Side-chain substitutions in a minibinder against a Methanospirillum cupin protein

The target was a cupin domain-containing protein from Methanospirillum.

Target sequence: MSSTLEKTTIFFPEQVVHADDMPWYSPPGWKGVFLKDLIGENQTYGKFSYHLVRVQENCEVPLHSHDTQWEWNAILGGNGTFTLDKKEISVSKGQTLVTPPGVSHIIRAGNRDIVLLAMFVPPLG

Starting binder sequence: SEEEMMRMYNKLSPESQRIVRAIWNHLMQVAQQEEEEGGDEDDLELVLMIIHMIIQGLALADQ

All structures and outcomes described here were predicted by modelling, and none was checked by experiment.

1. E37R was predicted to be tolerated, with no real gain or loss. In the binder's second helix, Glu37 had no lasting contact with the target, whereas Arg37 hydrogen-bonded to target Thr4. The extra bond brought no evident benefit, so the starting design remained the template, the best design so far, on which each trial was built and against which it was judged.

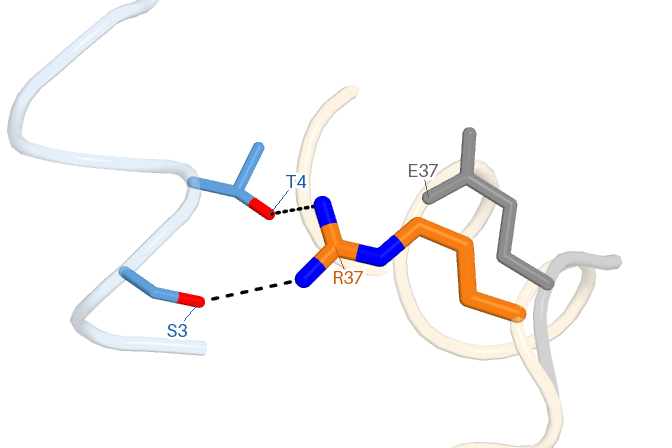
E37R beside target Ser3 and Thr4, with the old side chain in gray, the new one in orange and target residues in blue. The close-ups each come from a single predicted structure, whose polar contacts are dashed; the description keeps to bonds found in a majority of the models.

2. N10E/E15Q/I54V was expected to give a stronger binder, and it became the template. Binder position 10, in the first helix, made no steady contact as either residue. In the second helix, Gln15 still lay against target Tyr45 and Lys47 but gave up the salt bridge to the lysine. In the third, the smaller Val54 kept isoleucine's contacts with target Phe48 and Tyr50. Elsewhere, binder Ile23 gained target Phe48 and binder Val30 gained target Leu5 and Thr8, while binder Ile19 lost Tyr45. Better seating of the second helix may have helped, but no single substitution could be credited.

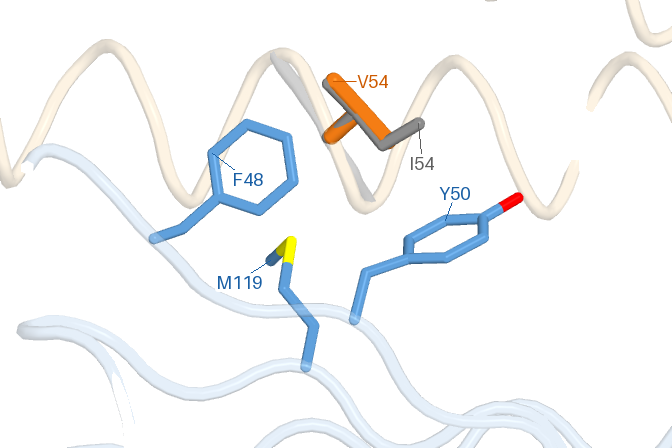
I54V with target Phe48, Tyr50 and Met119.

3. R18E was predicted to make little difference. Arg18, in the binder's second helix, only grazed target Tyr45; glutamate hydrogen-bonded to that tyrosine and rested against target Pro13. Again, added contacts did not amount to an improvement, and the template was kept.

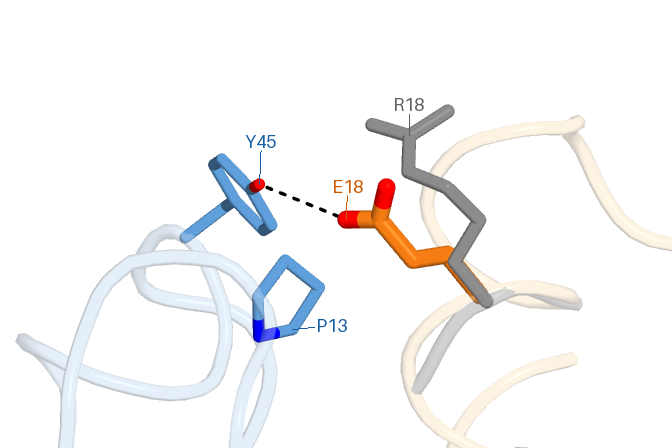
R18E with target Pro13 and Tyr45.

4. With E34K/V47T/L60A, the design was expected to be a much weaker binder. Binder Glu34, in the second helix, had hydrogen-bonded to the backbone of target Met1 and Thr4 and to the Thr4 side chain, but lysine scarcely reached Met1. In the binder's third helix, position 47 stayed marginal, while Ala60 lost leucine's packing against target Trp70 and Val121. Either loss could have mattered, as could the polar threonine.

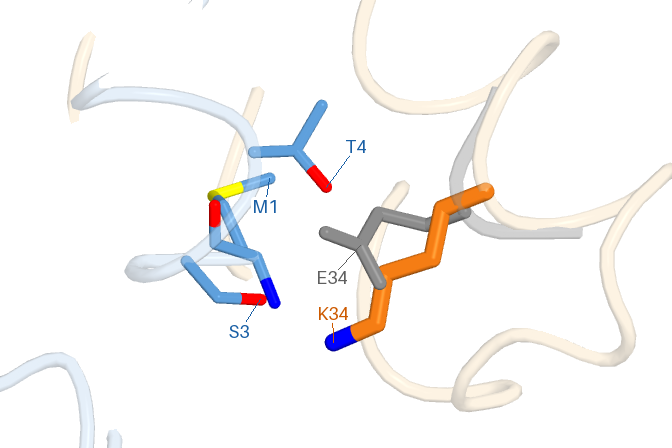
E34K with target Met1, Ser3 and Thr4.

5. M49F alone was predicted to be severely damaging. Met49, in the binder's third helix, lay across target Ala74, Gly94 and Gln95. Phenylalanine kept these partners and added target Thr96, so the contacts did not explain the result. Possibly this strand surface accommodated a slim, flexible chain better than a rigid ring.

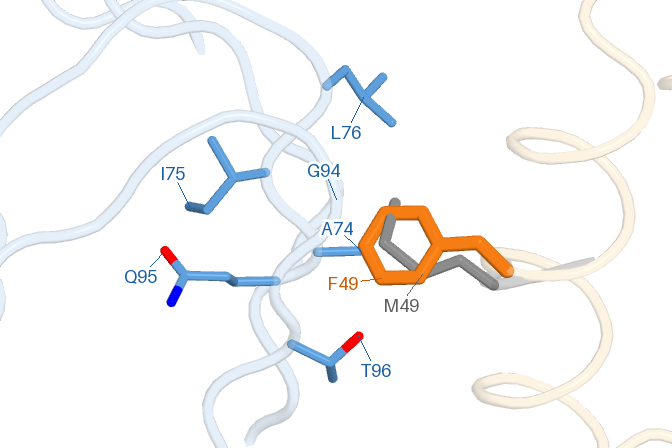
M49F with target Ala74, Ile75, Leu76, Gly94, Gln95 and Thr96.

6. A weaker binder was expected from D43P/M49R/L60R, all in the third helix. Binder Pro43 largely lost aspartate's contact with target Met1. Binder Arg49 hydrogen-bonded to the backbone of target Gly94 but left Ala74 and Gln95, and binder Arg60 kept target Trp70 while exchanging Val121 for Trp72. Placing charges on two largely nonpolar patches was a plausible cost, though it could not be separated from the proline's effect.

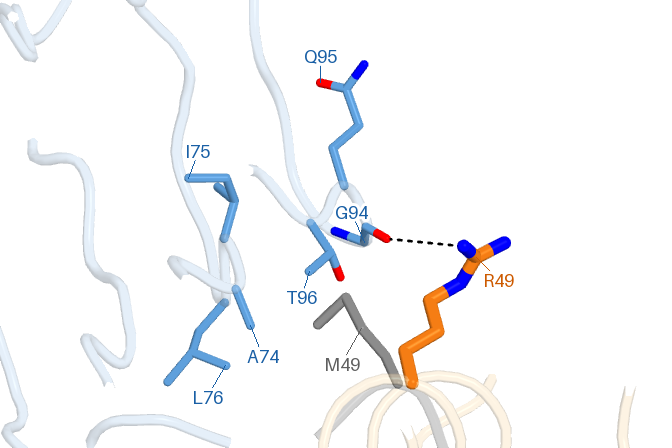
M49R with target Ala74, Gly94, Gln95 and their neighbors.

7. Q56D was predicted to be tolerated, without displacing the template. Gln56, in the binder's third helix, both packed against target Trp72 and hydrogen-bonded to it. The shorter aspartate hardly reached the ring, which suggested that neither interaction was essential.

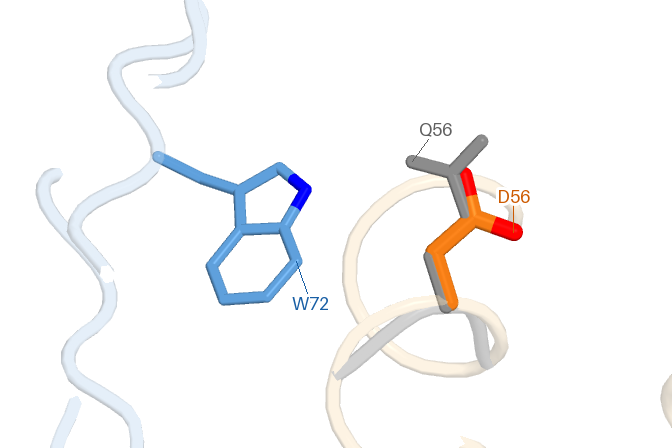
Q56D with target Trp72.

8. M53L/V54A/Q56L was predicted to be highly damaging. The model could not place this binder reliably, so its new contacts were unknown. In the template, binder Met53 lay among target Tyr50, Trp72, Ala74 and Met119, with binder Val54 against target Phe48 and Tyr50. Branching one side chain and shortening the next may have spoiled this hydrophobic fit, although replacing the binder's polar Gln56 could also have contributed.

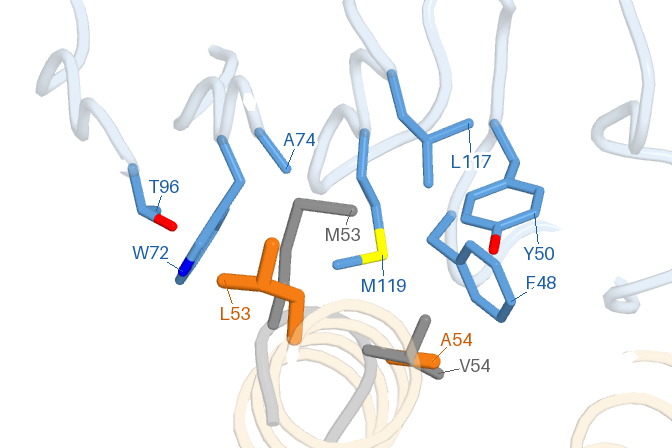
M53L and V54A with target Phe48, Tyr50, Trp72, Ala74, Thr96, Leu117 and Met119.

9. The Q15I/M49N/Q56Y design was expected to be a far weaker binder. Its Ile15 kept target Tyr45 but lost Lys47, its Asn49 traded methionine's packing for a hydrogen bond to the backbone of target Gly94, and its Tyr56 found no stable partner. Binder Ile50 also came away from target Tyr50 and Leu76. As in trial 6, a backbone hydrogen bond may have been poor compensation for nonpolar packing, but the substitutions were not tested separately.

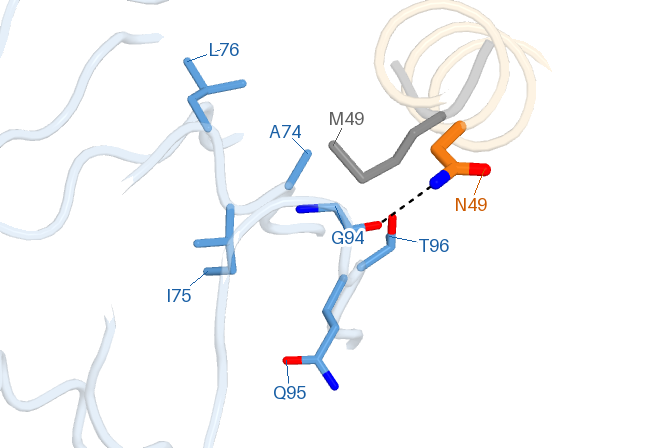
M49N with target Ala74, Gly94, Gln95 and their neighbors.

10. E34R was predicted to be neutral and was not carried forward. Binder Arg34 still lay against target Met1 and Thr4, but without glutamate's hydrogen bonds. Neither those bonds nor the negative charge therefore seemed necessary. This shifted suspicion in trial 4 toward L60A or V47T, though lysine had kept less of the packing than arginine did.

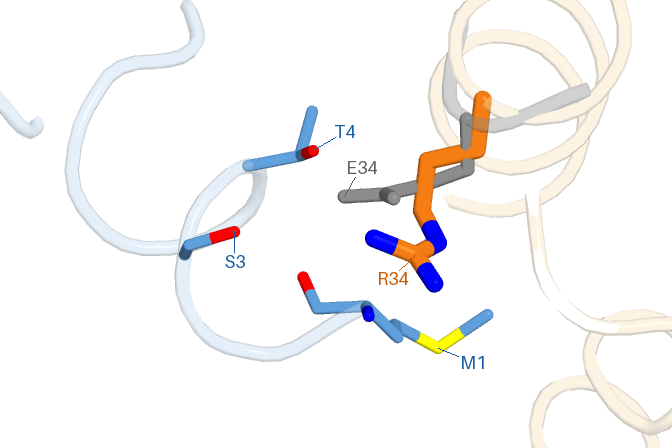
E34R with target Met1, Ser3 and Thr4.

11. For L27V/L46W/L60K, the prediction was a much weaker binder. In the binder's second helix, Val27 lost leucine's faint contacts with target Leu5 and Tyr50. In its third, Trp46 held target Met1 but no longer Lys93. Binder Lys60 retained target Trp70 and Val121 and added Trp72, yet brought a charge into that hydrophobic patch. That charge, the tryptophan's bulk or valine's poorer fit to a helix might each have been responsible.

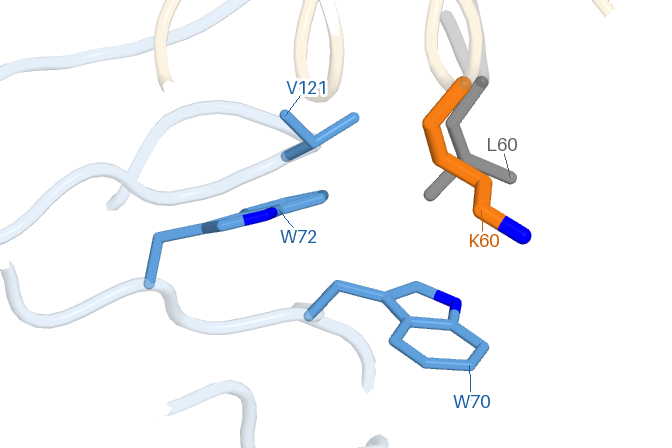
L60K with target Trp70, Trp72 and Val121.

12. D62N was predicted to be damaging. Near the binder's C terminus, Asp62 formed a salt bridge with target Lys47, which asparagine reduced to a hydrogen bond; binder Gln15 also lost contact with that lysine. Because aspartate and asparagine are almost the same size, the charge itself probably mattered.

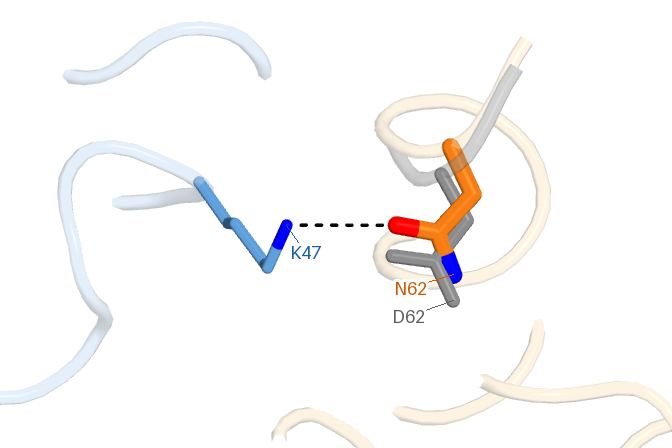
D62N with target Lys47.

13. Q56I was expected to make a much weaker binder. Binder Ile56 still touched target Trp72 but could not hydrogen-bond to it. The missing bond was an unlikely explanation on its own, since aspartate had lost it harmlessly. More probably the position preferred a polar side chain or disfavored a β-branched one. A polar preference would also fit the leucine and tyrosine of trials 8 and 9.

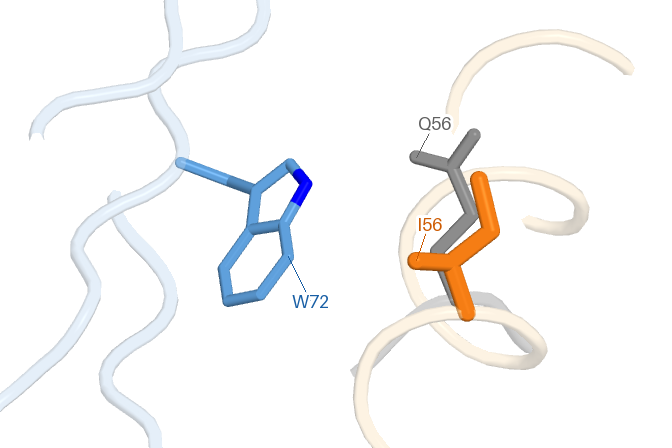
Q56I with target Trp72.

14. Together, D40T/D42E/G57A were predicted to be damaging. Thr40, in a binder loop, lost aspartate's salt bridge to target Lys93, while binder Glu42 preserved its own bridge to that residue. In the binder's third helix, Gly57 had been just within reach of target Trp72, Met119 and Val121, and alanine packed against Trp72. Nearby binder residues gained contacts too, so the added methyl may have altered how the helix sat, but the cause remained open.

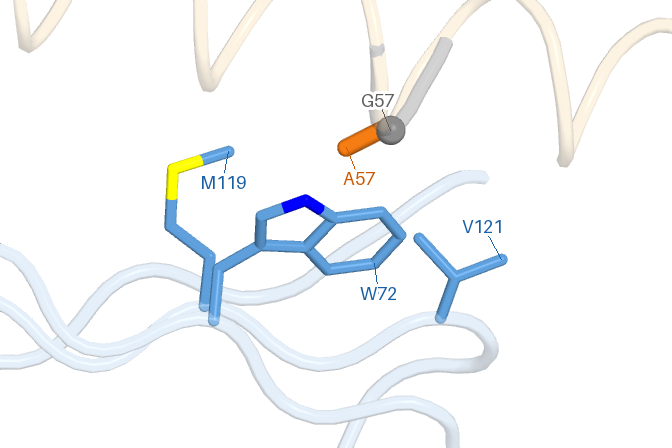
G57A with target Trp72, Met119 and Val121.

15. D40W was predicted to be tolerated, leaving the template unchanged. Binder Trp40 made no persistent contact, and the loop's salt bridge to target Lys93 disappeared at no apparent cost. Loss of that bridge alone was thus unlikely to explain trial 14.

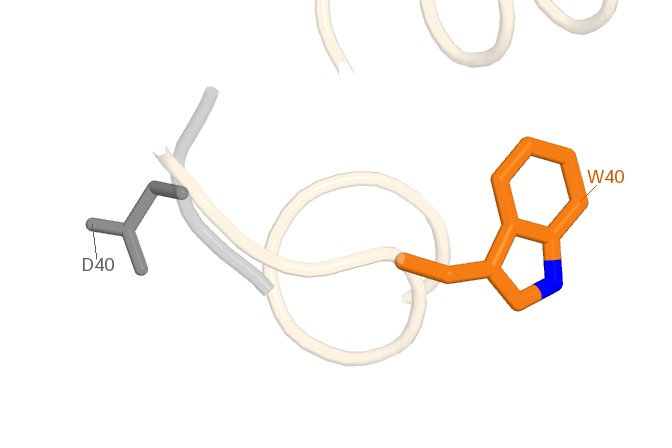
D40W, with the old binder superimposed on the new pose and no target residue near enough to draw.

16. The H26E variant was expected to be a weaker binder. His26, in the binder's second helix, rested against target Thr8 and Ile10. Glutamate kept Ile10 and hydrogen-bonded to Thr8 and the backbone of target Thr9, but binder Ile23, Val30 and Glu34 lost their packing against target Phe48, Leu5 and Met1, respectively. The new bonds may have come at the expense of the fit along the helix.

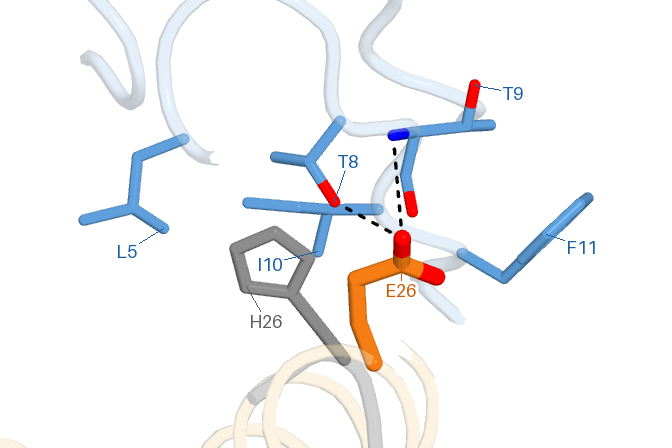
H26E with target Leu5, Thr8, Thr9, Ile10 and Phe11.

17. I23H/D43S/L58F was predicted to be very damaging. Ile23, in the binder's second helix, had sat against target Phe12, Ile39 and Phe48; histidine left them for target Tyr50, to which it hydrogen-bonded. Binder Ser43 only brushed target Met1, and binder Phe58 kept leucine's contacts with target Lys47 and Phe48. A polar ring in a hydrophobic cluster was a likely culprit, although it was not isolated.

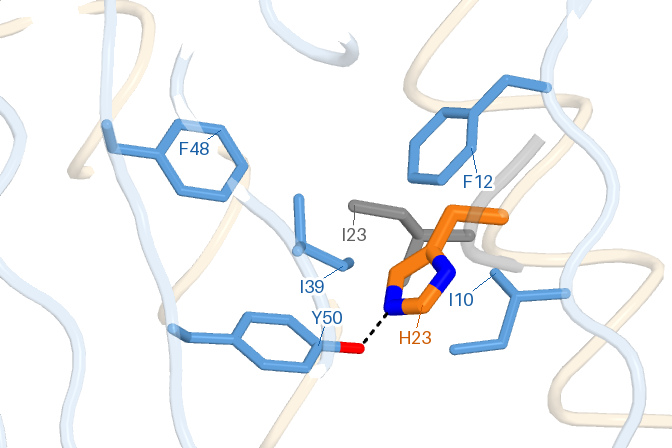
I23H with target Ile10, Phe12, Ile39, Phe48 and Tyr50.

18. I23M was predicted to be advantageous and was adopted into the template. Binder Met23 retained target Phe12 and Ile39 and reached Tyr50 in place of Phe48. Unlike histidine, the long, flexible, nonpolar chain could meet the tyrosine while holding the other two residues, which probably accounted for the gain.

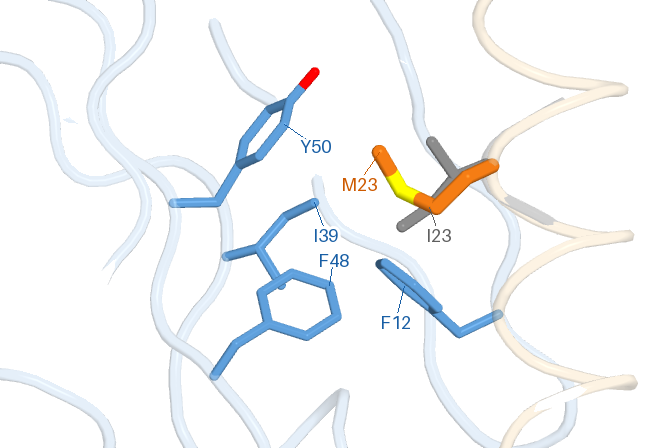
I23M with target Phe12, Ile39, Phe48 and Tyr50.

The best design overall carried N10E/E15Q/I23M/I54V and was expected to be a stronger binder than the starting design.

Final binder sequence: SEEEMMRMYEKLSPQSQRIVRAMWNHLMQVAQQEEEEGGDEDDLELVLMIIHMVIQGLALADQ

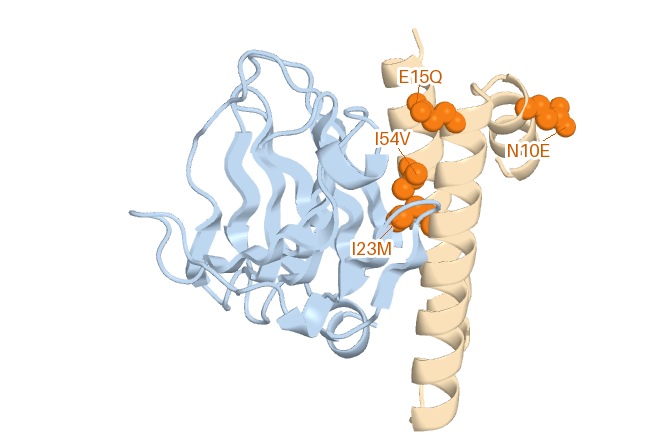
The whole final complex, with the target in pale blue, the binder in pale orange and side chains that differ from the start as orange spheres.

For this target, the predictions favored two helices presenting a mostly nonpolar face. Methionine suited binder position 23, against target Phe12, Ile39 and Tyr50, and position 49, across target Ala74, Gly94 and Gln95. Binder Ile19, Ile50, Met53, Val54, Leu58 and Leu60 supplied much of the remaining hydrophobic packing, though none was varied alone. Around that face, the models preferred histidine to glutamate at binder position 26, a polar residue at 56, and a negative charge at 62 opposite target Lys47. Binder positions 18, 34, 37 and 40 each accepted a very different side chain.

The clearest things to avoid in the binder were phenylalanine at 49 and isoleucine at 56. Combined substitutions argued less firmly against polar residues at 23 and 49, and against small or charged ones at 60. Throughout, the predictions favored well-fitted nonpolar packing over additional hydrogen bonds.